Researcher: The target is the toxin CcdB from Betaproteobacteria.

Target sequence: MARFSVYPNPSSNGYLIDVQADAMSHFNTRMVIPLLPLAEAPKPATVLNPLFEIDGETYSMVTQYMAAYPVKALKSAVFGVEDRRDEIVAAIDLLLQGF

Starting minibinder sequence: SLSLPEKIKKLRELIEKAKKNPNVSDEEWMEIQMLAGSIGAQMYLQIAAANGDGDDLGEIAAAPMEFFMEGPDYQEQLDKIEEWLDKVEELMKQ

Modelled complex:
């Protein structure tokens, strides 16, 4: 499993972004952030909630829903988002340190 | 930035204020969600760094996502966030 891999969300519409540091890859969980369809997501906030276009639909990265997710519940990654790394890291930094 | 105990104190204050408000605003709800997500992620990172076992952290950190993704009955969600914070504070004492 690699950081910035994207998985189908088994429990809802959308995806899960793996944001776990590679140094912690032996854990039974991965730190993930959901990508929700825009209509199903909270109103996106600038910096906190980057938008992604996936197969012609807009998704919000709902950073405030970041959670540890069981590895055994993640199937196969369907794509990666490393090209959006700076935006993803900025959103996580805002969540963790913006208070 | 706030420490983990300071974030928890602030979140409890926001919850108490929101319980007195019949119409919690989108901005108030966003601040509550951000603090809950921040607390959960910080707990995960701190305990994982200290002992390398993420399984118990997975249950605690996932609680905020489950609350918010189940829909907008904010009054029941506020009670569940407080119960979750009780568990977080118990874990911090260990």
């Amino acid at each position: 499993m690699a950081r910035f891999s994207v998985y189908p969300n088994p429990s809802s519409n959308g995806y899960l972004i793996d944001v776990q540091a590679d140094a912690m890859s032996h854990f039974n969980t991965r730190m993930v952030i959901p990508l929700l369809p825009l209509a199903e997501a909270p109103k996106p906030a600038t910096v906190l909630n980057p938008l992604f276009e996936i197969d012609g639909e807009t998704y919000s990265m709902v950073t405030q829903y970041m959670a540890a997710y069981p590895v055994k519940a993640l199937k196969s990654a369907v794509f990666g988002v490393e090209d959006r790394r700076d935006e993803i890291v900025a959103a996580i930094d805002l969540l963790l340190q913006g208070f | 930035s706030l420490s983990l105990p300071e974030k928890i104190k602030k979140l409890r204050e926001l919850i108490e204020k929101a319980k007195k408000n019949p119409n919690v605003s989108d901005e108030e709800w966003m601040e509550i969600q951000m603090l809950a997500g921040s607390i959960g992620a910080q707990m995960y990172l701190q305990i994982a760094a200290a002992n390398g076992d993420g399984d118990d952290l997975g249950e605690i950190a996932a609680a905020p996502m489950e609350f918010f993704m189940e829909g907008p009955d904010y009054q029941e969600q506020l009670d569940k966030i407080e119960e979750w914070l009780d568990k977080v504070e118990e874990l911090m004492k260990q």

Modeller: Every structure and binding outcome here is computed, and nothing is measured.

Researcher: With Gly37 to Ala and Ala62 to Leu, does the binder hold the target more tightly or more loosely?

Modeller: Far more loosely, the prediction says. Both small helix residues originally graze the target, Gly37 at Gln64 and Leu95, Ala62 at Ala67 and Ala68. The mutant has no reliable bound arrangement. Crowding is possible, but neither mutation can be singled out. The starting design remains our reference.

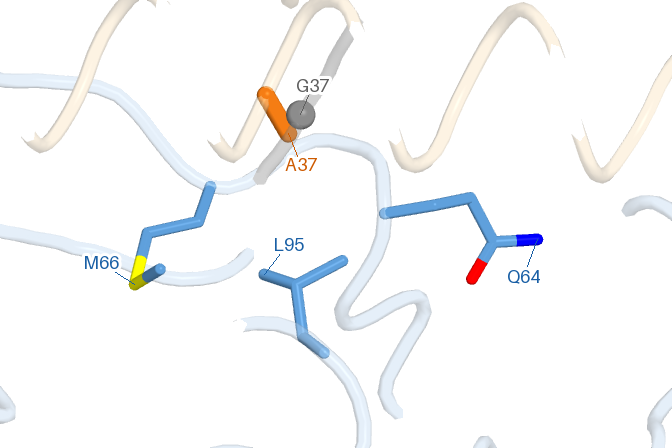
Binder Gly37 to Ala beside target Gln64, Met66 and Leu95, with the old residue gray, the new orange and the target's residues blue. Only one of the repeated predictions is pictured each time, with dashes for its possible hydrogen bonds; the text follows the consensus of the predictions, so the two can differ.

Researcher: Is the Gly58 to Ala mutant a weaker or stronger partner?

Modeller: Neither, as modelled, so the reference stays. Either residue at this third-helix position only brushes target Thr29 and Ala68, and the extra methyl seems to add little.

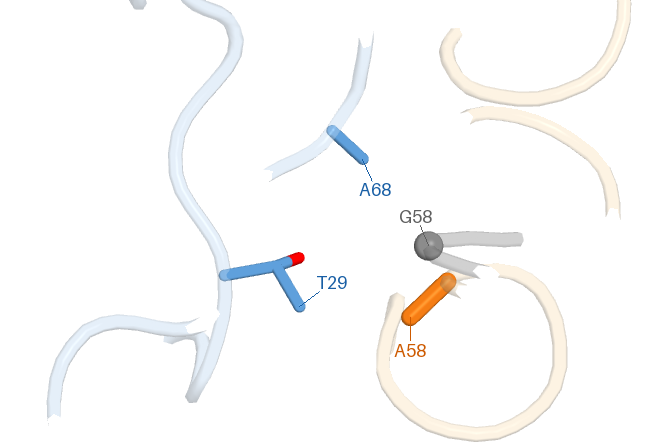
Binder Gly58 to Ala beside target Thr29 and Ala68.

Researcher: Would Gly37 to Tyr strengthen the grip?

Modeller: No, the predicted grip weakens greatly. Glycine's light contact with target Gln64 and Leu95 gives way to an uncertain placement of the binder, suggesting this spot cannot house an aromatic ring.

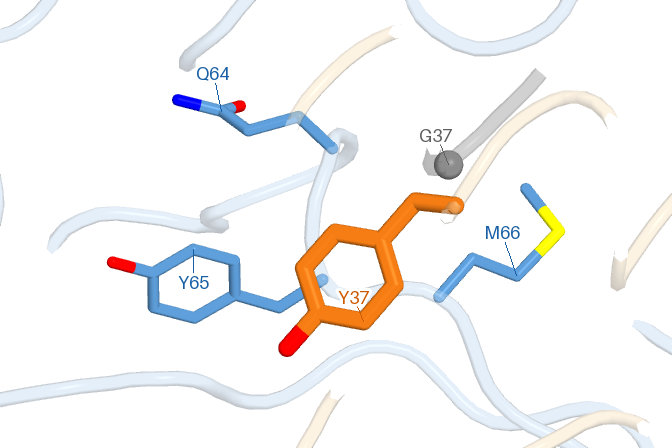
Binder Gly37 to Tyr beside target Gln64, Tyr65 and Met66.

Researcher: Would Ile15 to Val, Met30 to Leu and Ala62 to Ser help or hurt?

Modeller: They help predicted binding, and this mutant becomes the reference. In the second helix, Met30 only skims target Gln64 and nearby residues, whereas the branched Leu30 rests against Gln64. Position 15 has no lasting target contact either way, and Ser62 still grazes target Ala67 and Ala68. Elsewhere, binder Met34, Tyr44 and Leu45 gain packing against target Leu95, Thr29 and Met24, respectively. The credit belongs to the set.

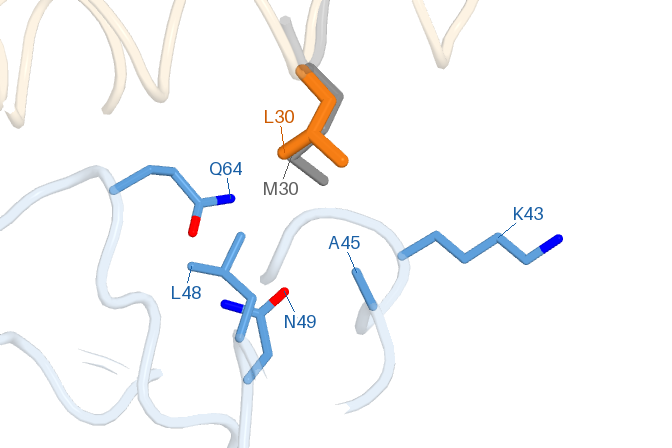
Binder Met30 to Leu beside target Lys43, Leu48, Asn49 and Gln64.

Researcher: How do Gly37 to Thr and Gly40 to Asn alter recognition of the target?

Modeller: Predicted recognition improves, and both are carried forward. Where glycine hardly reached the target, Thr37 hydrogen-bonds to its Gln64 backbone and nestles against Gln64, Met66 and Leu95. Asn40 adds light contact with target Met66, Ala67 and Ala68. Threonine's hydroxyl and methyl may suit this tight, partly greasy site, though the pair's contributions are not separated.

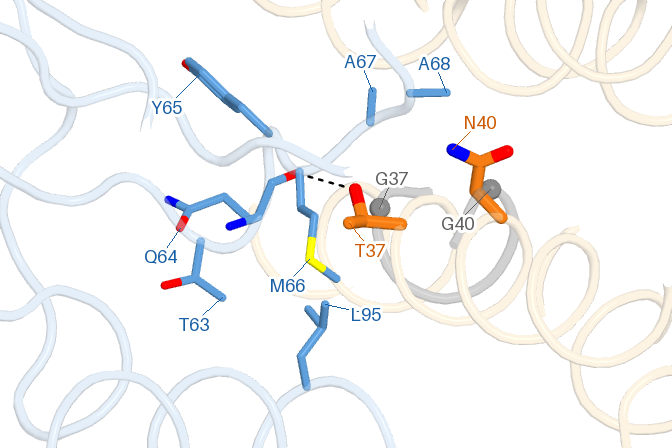
Binder Gly37 to Thr and Gly40 to Asn beside target Gln64, Met66, Ala67, Ala68 and Leu95.

Researcher: Is binding tighter or looser with Thr37 to Arg and Asn40 to Trp?

Modeller: Much looser in the prediction. No dependable complex emerges to replace the one with Thr37 bonded to target Gln64. Two bulky side chains probably overfill the space along the target's backbone.

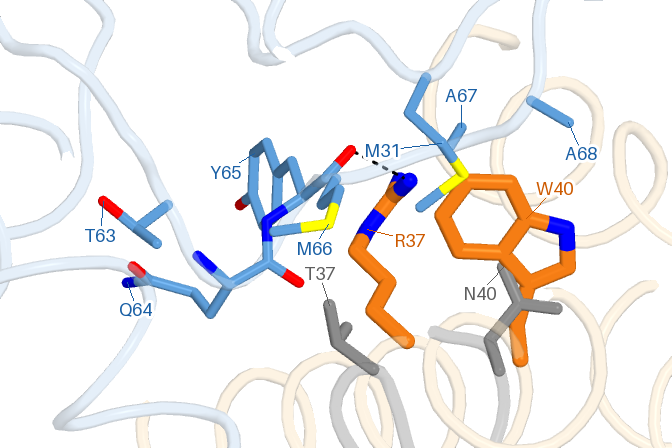
Binder Thr37 to Arg and Asn40 to Trp beside target Met31, Gln64, Met66 and Ala68.

Researcher: Does Gln33 to Tyr make a weaker or stronger partner?

Modeller: A far weaker one, as computed. Gln33, in the second helix, lies against target Gln64, while the mutant cannot be placed with confidence. A rigid ring may not fit where flexible glutamine does.

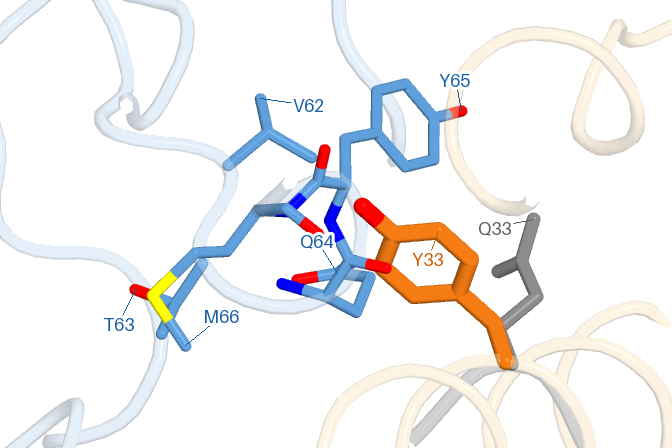
Binder Gln33 to Tyr, overlaid on the reference pose, beside target Thr63, Gln64 and Tyr65.

Researcher: Would Asn40 to Asp strengthen the grip?

Modeller: No, it sharply weakens the modelled grip. Asp40 still skims target Met66 and Ala67, but no longer Ala68. Despite some gains elsewhere, binder Ala61 loses its backbone hydrogen bond with target Ala68, and binder Ala48 and Leu57 lose packing on target Met24 and Phe27. Aspartate is similar in size but charged and unable to donate a side-chain hydrogen bond, which may be costly near backbone carbonyls.

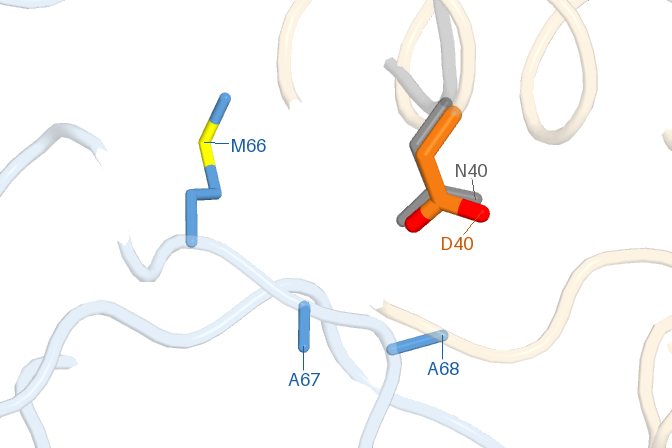
Binder Asn40 to Asp beside target Met66, Ala67 and Ala68.

Researcher: Would Met34 to Asp, Ile47 to Leu and Ala61 to Tyr help or hurt?

Modeller: They hurt predicted binding badly, leaving no trustworthy pose. In the reference, Met34 sits against target Leu48, Leu95 and Phe99, Ile47 brushes target Phe27, and Ala61 bonds to the target's backbone. A charge in that oily patch or a ring beside that backbone could each be responsible.

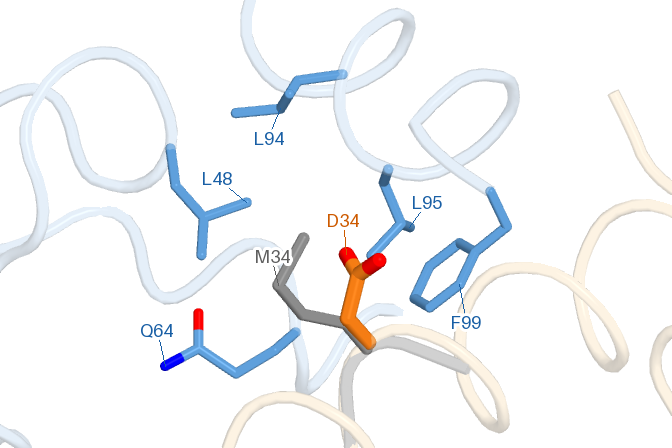
Binder Met34 to Asp, overlaid on the reference pose, beside target Leu48, Leu95 and Phe99.

Researcher: How does Leu45 to Phe alter recognition?

Modeller: Recognition is predicted to improve, making this the reference. Both residues press on target Met24 from the second helix, but an aromatic face may suit methionine better. Binder Asp53 gains a hydrogen bond to the target's Asn28 backbone, Met65 shifts from target Tyr69 to Ala67, and binder Ala48 and Leu57 give up some packing.

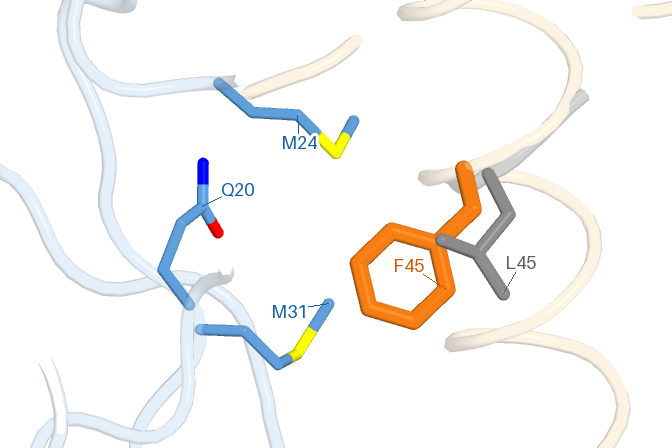
Binder Leu45 to Phe beside target Gln20, Met24 and Met31.

Researcher: With Thr37 to Ala, Ala61 to Glu and Lys87 to Val, is binding tighter or looser?

Modeller: It is expected to be far looser. Ala37 still meets target Gln64 and Leu95 but lacks threonine's hydrogen bond and contact with target Met66. Glu61 leans on target Ala68 without the former backbone bond, and position 87 stays off the interface. Those lost bonds plausibly matter, though their shares are unknown.

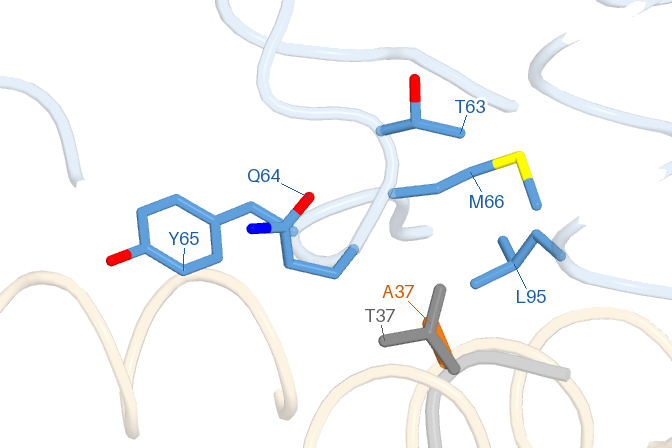
Binder Thr37 to Ala beside target Gln64, Met66 and Leu95.

Researcher: Is the Asp53 to Gln mutant a weaker or stronger partner?

Modeller: Apparently neither, by prediction, so Asp53 stays. This loop position keeps its contact with target Phe27 and swaps a hydrogen bond to the target's Asn28 backbone for one to Thr29, seemingly an even trade.

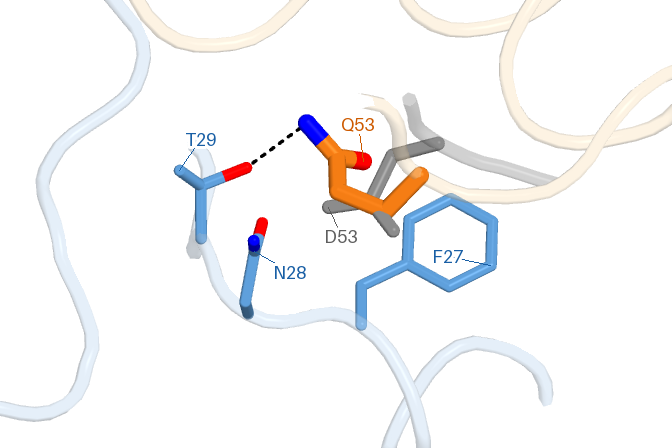
Binder Asp53 to Gln beside target Phe27, Asn28 and Thr29.

Researcher: Would Ala50 to Glu strengthen the grip?

Modeller: No, computed binding stays roughly where it was, and the mutation is dropped. Neither residue, late in the second helix, steadily engages the target.

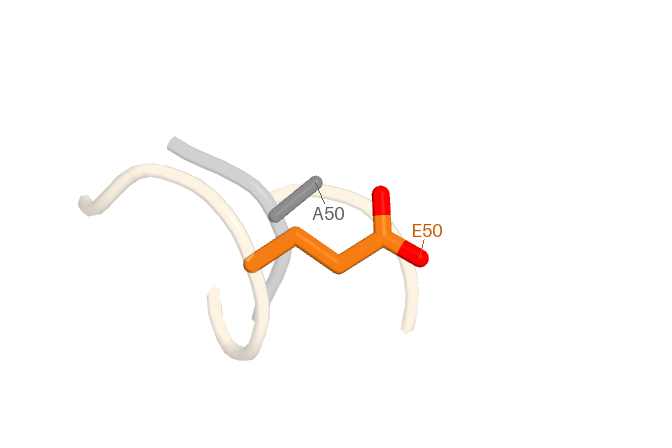
Binder Ala50 to Glu, with no target residue near enough to draw.

Researcher: Would Gly54 to Ser and Gly71 to Ile help or hurt?

Modeller: They help in the prediction, and both join the reference. Neither loop position has steady target contact before or after, although binder Ala48 regains packing against target Met24. Replacing glycines might stiffen the loops, but their contacts do not explain the gain.

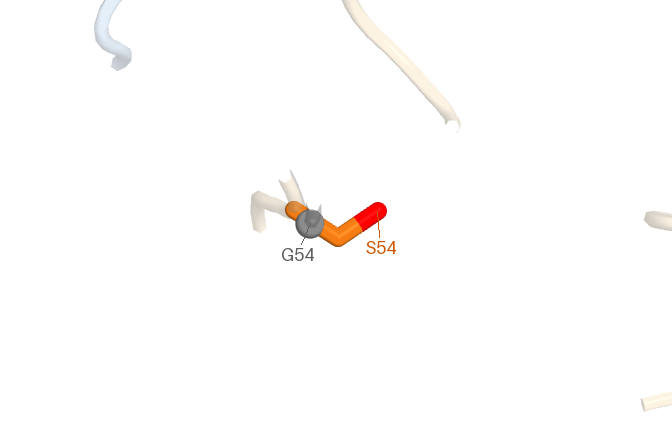
Binder Gly54 to Ser, with no target residue near enough to draw.

Researcher: How does Tyr44 to Leu alter recognition?

Modeller: Modelled recognition worsens greatly. From the second helix, Tyr44 hydrogen-bonds to target Gln20 and Thr29 and fits among Gln20, Met24, Phe27, Met31 and Ala68. Leucine, lacking the ring and hydroxyl, keeps only target Met24 and Met31. Binder Leu2, Lys7 and Ser38 also lose contacts, suggesting that tyrosine anchors the wider interface.

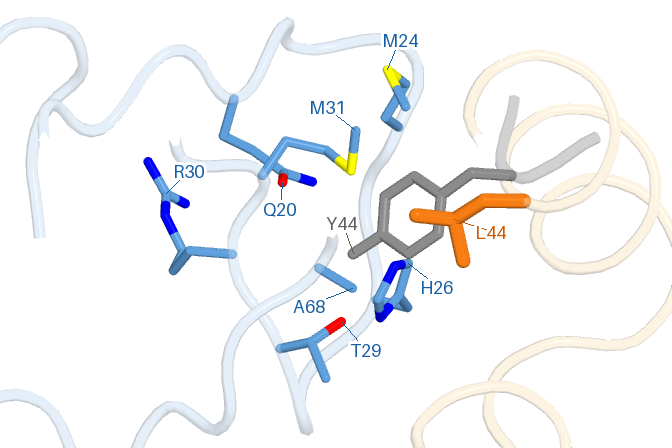
Binder Tyr44 to Leu beside target Gln20, Met24, Thr29, Met31 and Ala68.

Researcher: Do Val24 to Pro and Thr37 to Asn make binding tighter or looser?

Modeller: Much looser, according to the prediction. Asn37 keeps the bond to the target's Gln64 backbone and adds one to Met66, but its packing moves from target Met66 to Tyr65, and binder Ser38 and Tyr44 lose some packing. Binder position 24 has no steady target contact either way, though proline could distort its loop. Either mutation may be responsible, and an added hydrogen bond guarantees nothing.

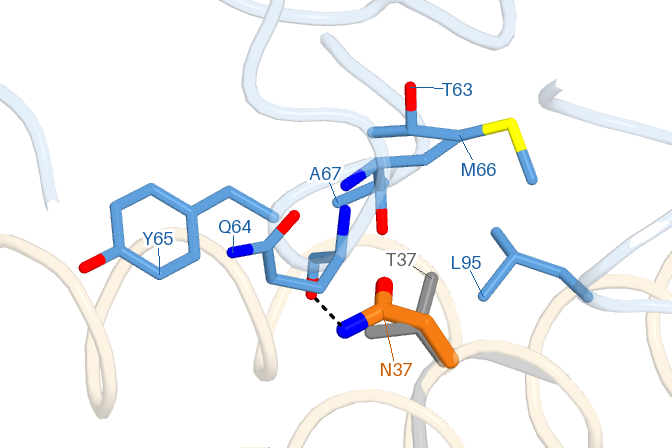
Binder Thr37 to Asn beside target Gln64, Tyr65, Met66 and Leu95.

Researcher: Do Lys10 to Phe and Asp53 to Tyr make a weaker or stronger partner?

Modeller: Neither, as predicted, so the reference stands. In the first helix, Phe10 settles against target Phe99, which lysine only grazed. Tyr53 spreads across target Phe27, Asn28 and Thr29, bonding to Thr29 instead of Asn28, while binder Ala48 loses target Met24. The added contacts bring no clear benefit.

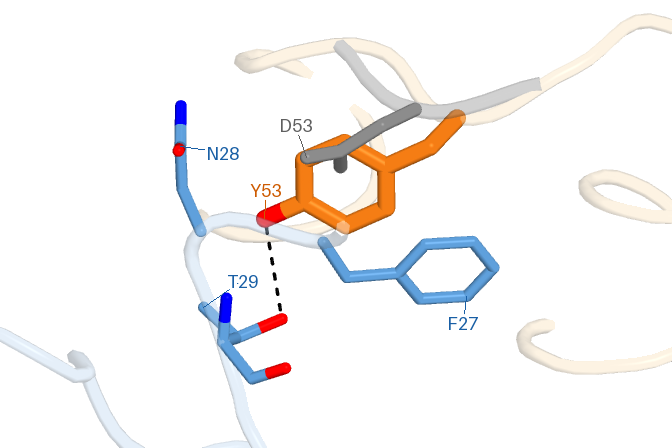
Binder Asp53 to Tyr beside target Phe27, Asn28 and Thr29.

Researcher: Which design is best overall?

Modeller: The one carrying Ile15 to Val, Met30 to Leu, Gly37 to Thr, Gly40 to Asn, Leu45 to Phe, Gly54 to Ser, Ala62 to Ser and Gly71 to Ile. It is predicted to bind far better than the start, with a confidently modelled interface.

Its sequence: SLSLPEKIKKLRELVEKAKKNPNVSDEEWLEIQMLATSINAQMYFQIAAANGDSDDLGEIASAPMEFFMEIPDYQEQLDKIEEWLDKVEELMKQ

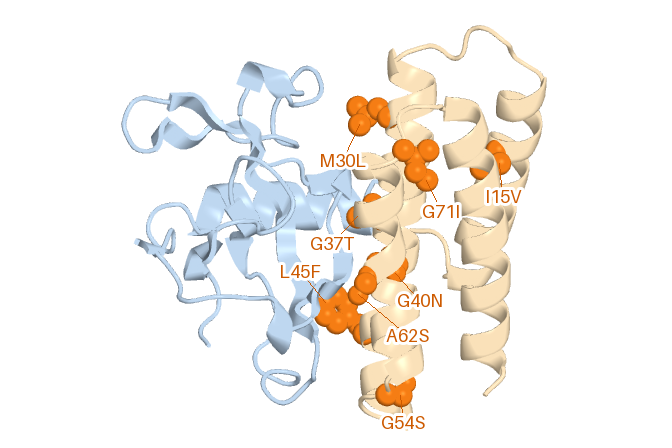
The final complex, with the target pale blue, the binder pale orange and side chains that differ from the start as orange spheres.

Researcher: What does this target want from a binder?

Modeller: The predictions favor an interface centred on the binder's second helix. Tyr44 supplies a ring and hydroxyl near target Gln20 and Thr29, aromatic Phe45 covers target Met24, and hydrophobic Leu30, Met34 and Leu35 share the patch formed by target Leu48, Leu95 and Phe99. Along target Gln64 to Ala68, they favor modest, uncharged binder residues: Gln33, Thr37, Asn40, Ala61 and Ser62, several of which bond to the target's backbone.

They disfavor aromatic bulk at binder positions 33 and 37, aspartate at 40 and leucine at 44. Charge at 34 and larger residues at 61 are suspect, though seen only in combinations. Binder positions 50, 53 and 58 tolerate the changes tried, without predicted gain.